Engineer: The target is a lysozyme inhibitor LprI N-terminal domain-containing protein from Sphingomonadales, possibly just one domain: MFILSLALLAASSTAPDPYICLGTTARAIAELREAGREPEARLLAAQSIWLDQVRPAVPGTADASLIEDARISRIDQPRRAFRRDLKRCLAQTPKPAK

The starting binder is a nanobody: QVQLVETGGGLVQAGGSLRLSCATSGFTFRNYIMGWYRQAPGKERELVASILRYGITAYADSVKGRFTISRDNAKNTISLEMNSLKPDDTAVYYCNIVGVSSRRGRNWGQGTQVTVSS

A model of the two together, with the target as the first chain:
């Protein structure tokens, strides 16, 4: 799905940033796996969708490098703020294009 | 409120160099992918370079190898070093956050004019 509407941009002033949400979901996945747990399908799907949103901003960069860069960018976030961001990023994951 | 101020443009001969700078305020700069865009008369604004928080960069094919984007997260600035300039690089250059689903609305600065003469 592409977004071309000026009205959509104006109405979407509170949307979470894709780079922030890629990092937030990536941190959550990494933490679960370090604890010996497999992430739920919803969390994996959300990371995939946020990755799709970030990928055009950095053409030619490997997905693994994008995910790791974004994860590290969120690693120092305090637990309460991280959980708040994760909840928002999961609730506001865009629908997949097509 | 997000503010973006571009400086450093000018008139140069083909083969010359310029360094653009962008001062930002009103957002937590280090948390965003930043980029330089350009818009030539009668053309759509296009992304020419982008940079992630820790320095992963990407470039449009038309500027790759000639332009270098950098950022200073302590000063909330990004820069674009432009070498081997061509007349086709003539445009107004803008900095901004890079992202397709940002709900902040896009605030653009005035931009800085780069003119490359033959």
């Amino acid at each position: 799905m592409f977004i071309l509407s000026l009205a959509l941009l104006a109405a979407s002033s509170t949307a979470p940033d894709p780079y922030i949400c890629l990092g937030t979901t990536a941190r959550a996945i990494a933490e679960l796996r370090e604890a010996g747990r497999e992430p739920e399908a919803r969390l994996l799907a959300a990371q995939s969708i946020w990755l799709d949103q970030v990928r055009p901003a950095v053409p030619g960069t490997a997905d693994a490098s994008l995910i790791e860069d974004a994860r590290i960018s969120r690693i120092d976030q305090p637990r309460r703020a991280f959980r708040r961001d994760l909840k928002r990023c999961l609730a506001q994951t865009p629908k997949p294009a097509k | 409120q997000v503010q973006l101020v571009e400086t450093g443009g000018g008139l140069v001969q083909a083969g010359g160099s310029l360094r653009l700078s962008c001062a930002t305020s009103g957002f937590t700069f280090r948390n965003y992918i930043m980029g330089w865009y350009r818009q030539a008369p009668g053309k759509e604004r296009e992304l020419v370079a982008s940079i992630l928080r820790y320095g992963i960069t990407a470039y449009a094919d038309s500027v790759k190898g000639r332009f270098t984007i950098s950022r200073d997260n302590a000063k909330n600035t990004i820069s674009l070093e432009m070498n081997s300039l061509k007349p086709d690089d003539t445009a107004v250059y803008y900095c901004n956050i890079v992202g397709v689903s940002s709900r902040r609305g896009r605030n653009w600065g005035q931009g800085t004019q780069v003119t490359v003469s033959s």

How does it sit, numbering each chain sequentially?

Analyst: The structures and binding changes here are all computed, not measured. In the binder's CDR1, N31, Y32 and I33 cover target D17, Y19, I20, A57 and R74. CDR2 lies across target Y19, A57, V58 and the helix bearing D69, I72 and S73. CDR3 reaches target S13, T14, Q53 and A57. This design is the reference until another improves on it.

Engineer: The first round changes the binder's S to L at position 50, S to Y at 101 and R to S at 104. What happens?

Analyst: S50 hydrogen-bonds to the target's A57 backbone, S101 grazes target A15, and R104 has no lasting contact. The variant is predicted to bind far worse, with no reliable pose. Leucine's side chain cannot make that hydrogen bond, which may contribute.

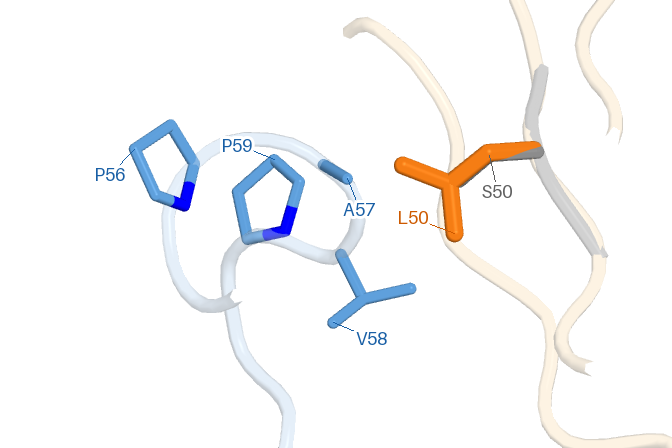
S to L at position 50, overlaid on the reference pose near target A57 and V58, with the old side chain gray, the new orange and target residues blue. Each close-up shows one of several predicted models, with close polar atoms joined by dashes; some don't hold up in repeat predictions, and the text doesn't count them.

Engineer: What about Y to H at position 32, I to F at 33 and R to Y at 53?

Analyst: Y32 rests on target D17 and I20, I33 on target Y19 and A57, and R53 hydrogen-bonds to target Y19 and S73. The predicted effect is strongly negative. No dependable pose emerges, so the cause stays unresolved.

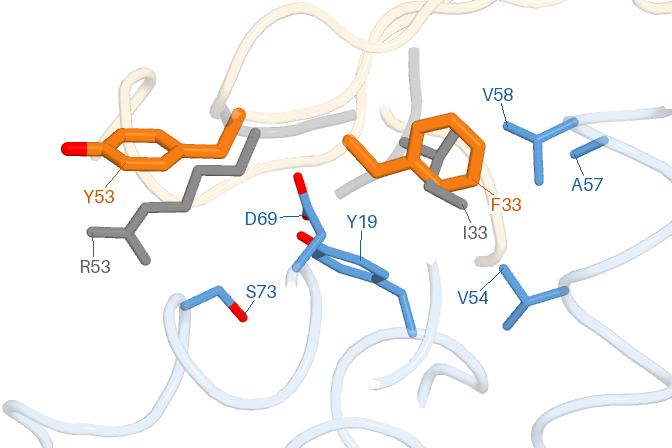
I to F at position 33 and R to Y at 53, with target Y19, A57 and S73.

Engineer: And L to D at position 52 alone?

Analyst: L52 nestles against target Y19, V58 and D69. This replacement is predicted to destabilize the complex severely. Its placement is uncertain, but aspartate probably sacrifices hydrophobic packing while bringing negative charge beside target D69.

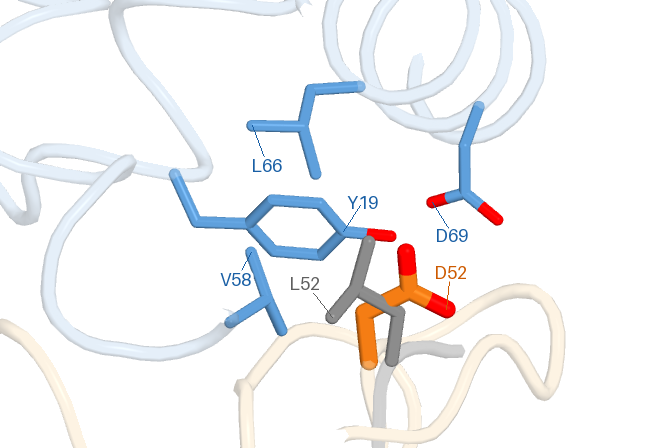
L to D at position 52, overlaid on the reference pose near target Y19, V58 and D69.

Engineer: Suppose we take L to G at position 52, Y to N at 54 and R to Y at 103?

Analyst: Besides L52's contacts, this involves Y54 on target I72 and S73, and R103 on target S13 and T14. The result is expected to be a much weaker binder, without a settled pose. Shrinking both CDR2 side chains plausibly removes useful packing.

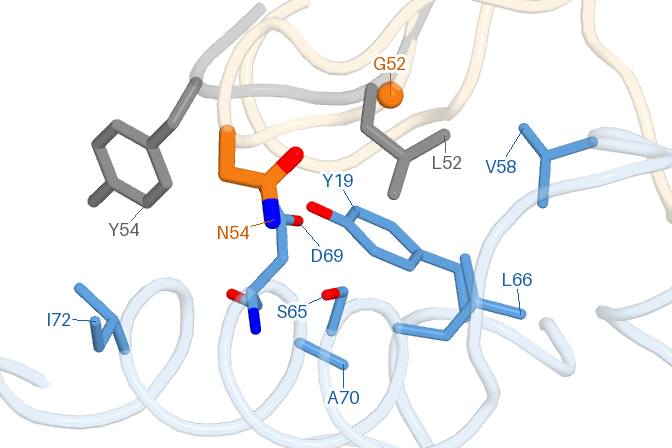
L to G at position 52 and Y to N at 54, overlaid on the reference pose near target Y19, D69 and I72.

Engineer: How about Y to R at position 54, V to Q at 98 and V to I at 100?

Analyst: Y54 leans on target I72 and S73, V98 on target A57, and V100 on target Q53. This combination is predicted to bind far more weakly. There is no trustworthy structure to show which replacement matters.

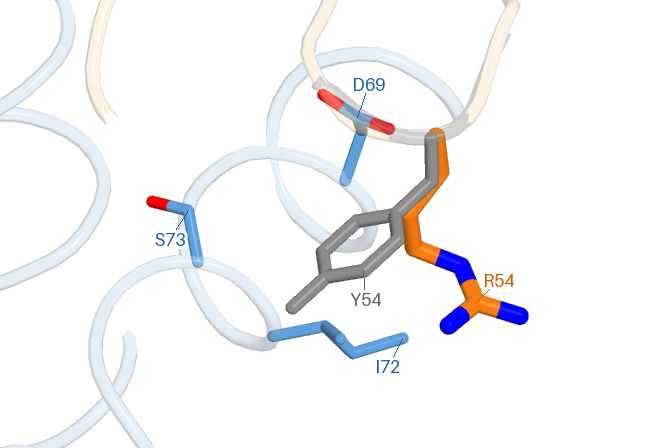
Y to R at position 54, with target D69, I72 and S73.

Engineer: What follows from L to Y at position 52, V to E at 100 and R to T at 103?

Analyst: L52 meets target Y19, V58 and D69, V100 target Q53, and R103 target S13 and T14. The predicted effect is heavily negative, and the pose unresolved. Tyrosine may fit poorly in leucine's space, though the other replacements could also hurt.

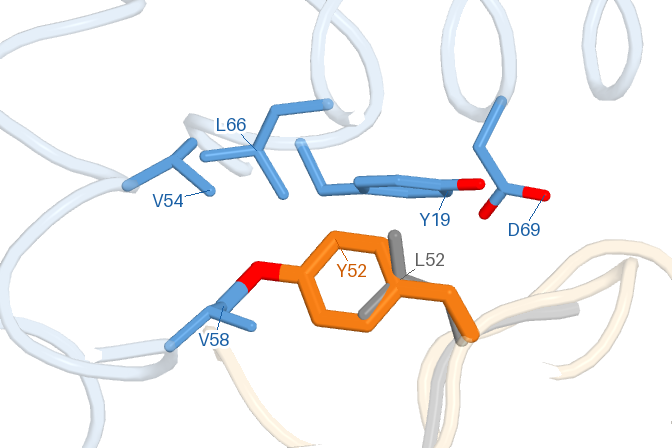
L to Y at position 52, with target Y19, V58 and L66.

Engineer: And Y to R at position 54 with T to A at 57?

Analyst: Y54 touches target I72 and S73, while binder T57 has no regular partner. The pair is predicted to bind better and becomes the reference. R54 lies against target D69 and I72. Binder L52 gains target L66, while I33 loses target A57 and V100 loses target Q53. Arginine may suit the acidic neighbor, though its effect is not isolated. Its earlier poor showing probably involved the accompanying CDR3 replacements.

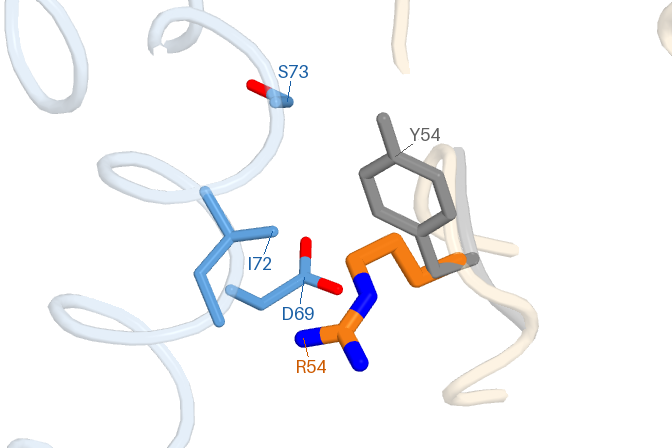
Y to R at position 54, beside target D69, I72 and S73.

Engineer: From there, what about Y to R at position 32 and L to F at 52?

Analyst: Y32 covers target D17 and I20, and L52 now touches target V58, L66 and D69. Binding is predicted to be much worse, with no clear pose. If position 52 is responsible, its shape matters as well as its hydrophobicity.

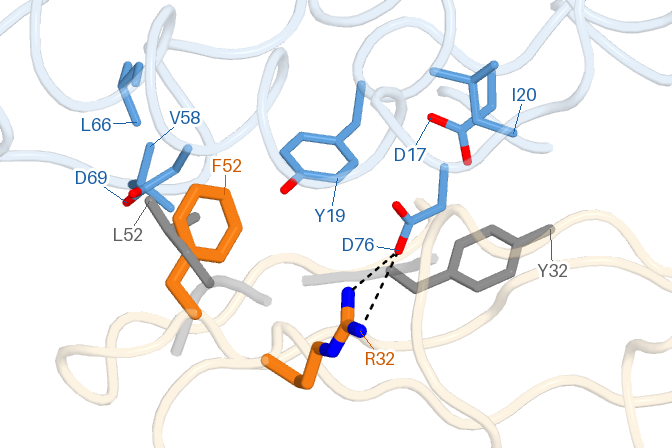
Y to R at position 32 and L to F at 52, with target D17, I20, V58 and L66.

Engineer: What does R to F at position 54 do?

Analyst: R54 sits against target D69 and I72. The replacement is predicted to stabilize the complex and is carried forward. F54 contacts target I72 and S73, as tyrosine did. A nonpolar ring seems to suit this helix surface, and positive charge appears unnecessary.

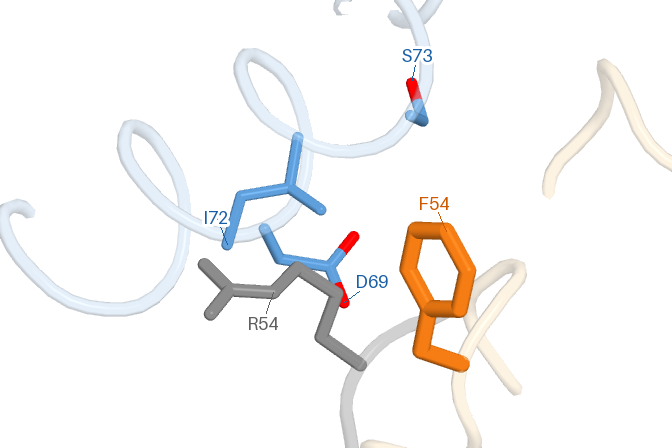
R to F at position 54, with target D69, I72 and S73.

Engineer: And S to I at position 101?

Analyst: S101 only brushes target Q53. The predicted effect is roughly neutral, so the reference stays. I101 just skims target A15 and P16, probably too lightly for its added bulk to matter.

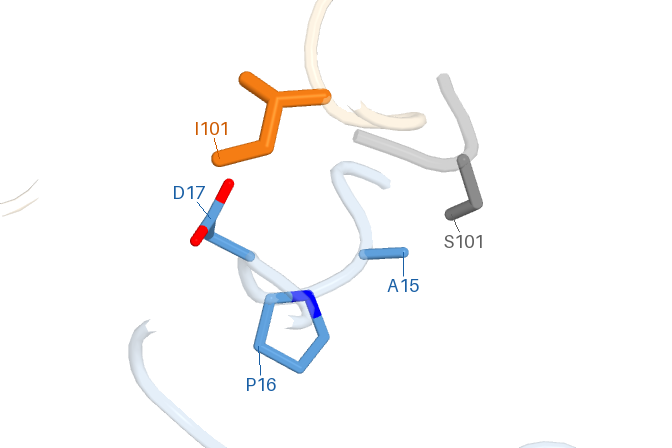
S to I at position 101, with the old binder overlaid on the new pose near target A15 and P16.

Engineer: Consider S to G at position 50, A to L at 58 and G to D at 105.

Analyst: S50 bonds to the target's A57 backbone, binder A58 touches target V58 and P59, and G105 makes no consistent contact. This is expected to be a far weaker binder, and it cannot be placed reliably. A lost hydrogen bond or crowding at position 58 could explain it.

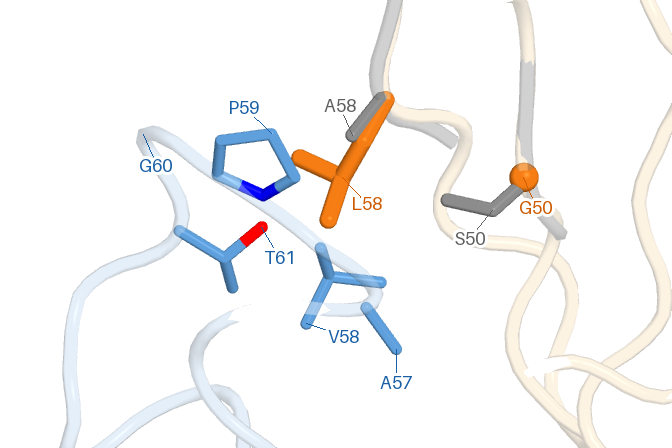
S to G at position 50 and A to L at 58, overlaid on the reference pose near target A57, V58 and P59.

Engineer: What about N to D at position 31, G to P at 105 and R to K at 106?

Analyst: N31 touches target I20 and hydrogen-bonds to target R74; the other two lack stable contacts. The variant is predicted to bind more tightly, and all three replacements enter the reference. D31 keeps target I20 and forms a salt bridge with target R74, while P105 and K106 remain unengaged. Charge pairing is a likely reason, although proline might also stiffen the loop.

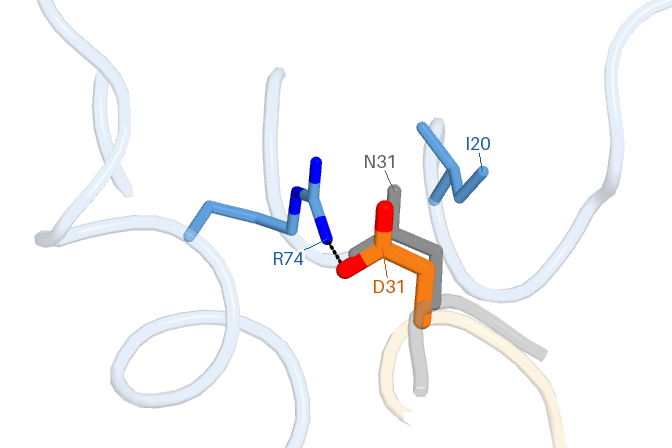
N to D at position 31, with target I20 and R74.

Engineer: How do I to A at position 33, S to L at 50 and F to W at 54 fare?

Analyst: I33 contacts target Y19, S50 the target's A57 backbone, and F54 target I72 and S73. Together the replacements are predicted to destabilize the complex greatly, leaving no credible pose. Lost packing and hydrogen bonding may be responsible, so tryptophan cannot be judged separately.

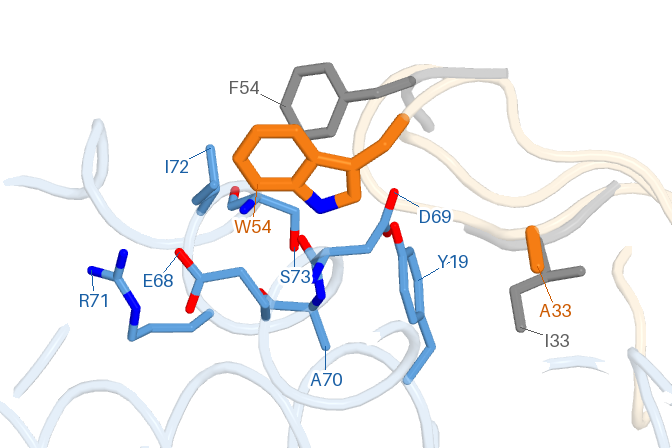
I to A at position 33 and F to W at 54, overlaid on the reference pose near target Y19, I72 and S73.

Engineer: And R to S at position 30 with L to N at 52?

Analyst: R30 grazes target D76, and L52 lies against target Y19, V58 and D69. This design is predicted to bind far worse, and its pose shifts. S30 has no lasting contact, while N52 touches and hydrogen-bonds to target Y19 and D69. Those bonds apparently cannot substitute for leucine's nonpolar fit, including its contact with target V58.

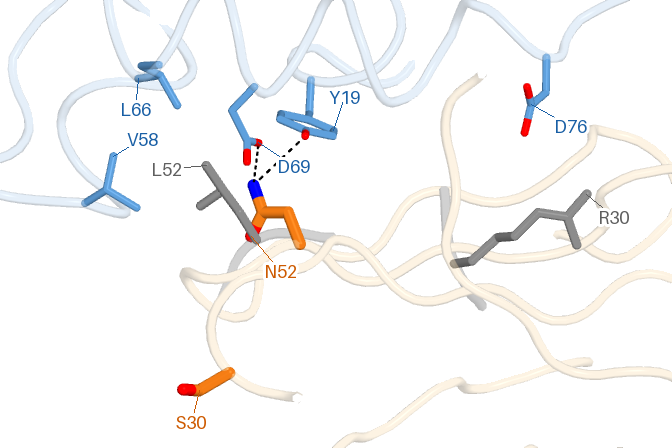
R to S at position 30 and L to N at 52, with target Y19, V58, D69 and D76.

Engineer: What comes of V to L at position 100, S to G at 101 and S to G at 102?

Analyst: V100 rests on target Q53, S101 skims target P16, D17 and P18, and S102 has no steady partner. The variant is expected to be a stronger binder and becomes the reference. L100 reaches target P18, Y19 and V54, although V98 loses target A57. G101 brushes target P18 and Q53, and G102 stays unengaged. The longer leucine plausibly finds a hydrophobic patch, perhaps helped by the glycines' flexibility.

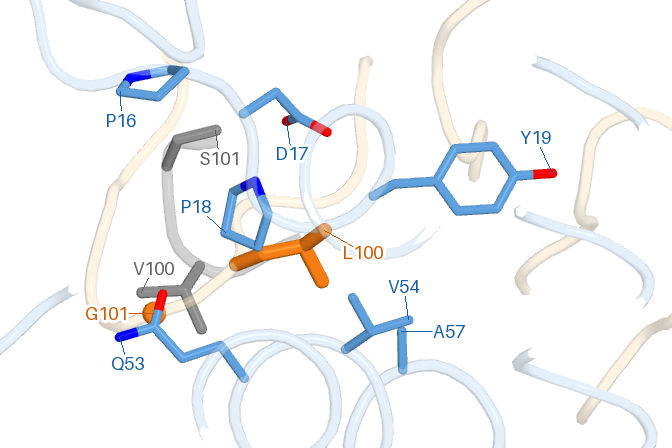
V to L at position 100 and S to G at 101, with target P18, Y19, Q53 and V54.

Engineer: And I to Y at position 33, S to R at 50 and F to W at 54?

Analyst: I33 meets target Y19 and A57, S50 bonds to that alanine's backbone, and F54 covers target I72 and S73. The predicted effect is sharply negative, with no convincing pose. All three side chains grow, so crowding is possible.

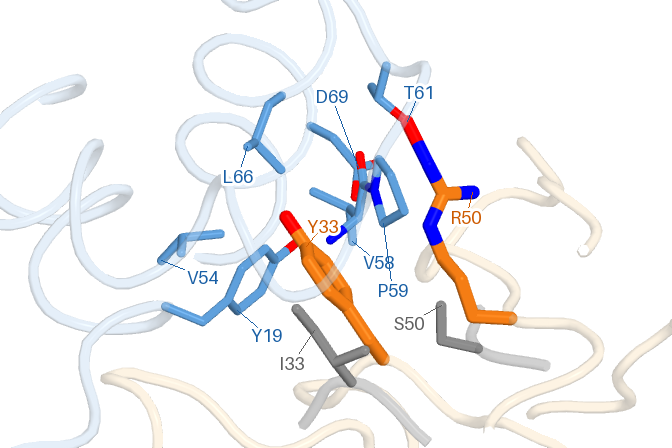
I to Y at position 33 and S to R at 50, with target Y19, V54 and V58.

Engineer: Which design comes out best, and what does this target want?

Analyst: The best carries D31, F54, A57, L100, G101, G102, P105 and K106, and is predicted to bind far better than the start, with a confidently modelled interface: QVQLVETGGGLVQAGGSLRLSCATSGFTFRDYIMGWYRQAPGKERELVASILRFGIAAYADSVKGRFTISRDNAKNTISLEMNSLKPDDTAVYYCNIVGLGGRRPKNWGQGTQVTVSS

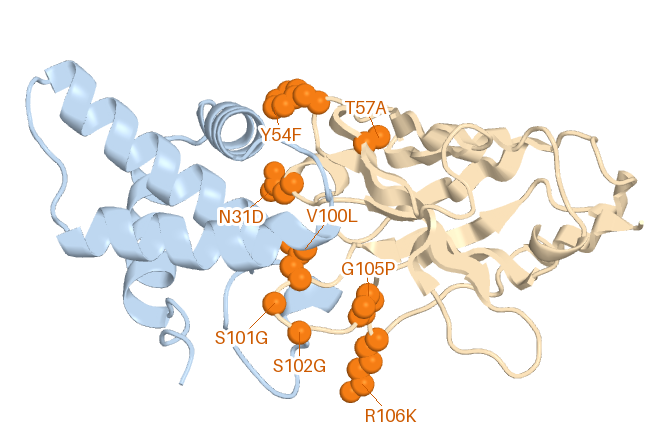
The final complex, with the target pale blue, the binder pale orange and side chains that differ from the start as orange spheres.

Analyst: The predictions favor hydrophobic side chains around target Y19, supplied by binder I33, L52 and L100. Leucine at 52 has the clearest support, since every variant replacing it is predicted to bind far worse. They also favor phenylalanine at 54 against target I72 and S73, and aspartate at 31 facing target R74, though D31 and L100 are never tested alone.

The favored design keeps S50's bond to the target backbone, Y32 on target D17 and I20, I56 on target T61 and D69, and a small A58. Its R53 hydrogen-bonds to target Y19 and S73 and pairs with target D76, while its R103 hydrogen-bonds to target P16 and Q53. The predictions argue against aspartate at 52 and, from combined replacements only, against other polar, tiny or aromatic residues there, losing S50, or enlarging positions 33 and 58.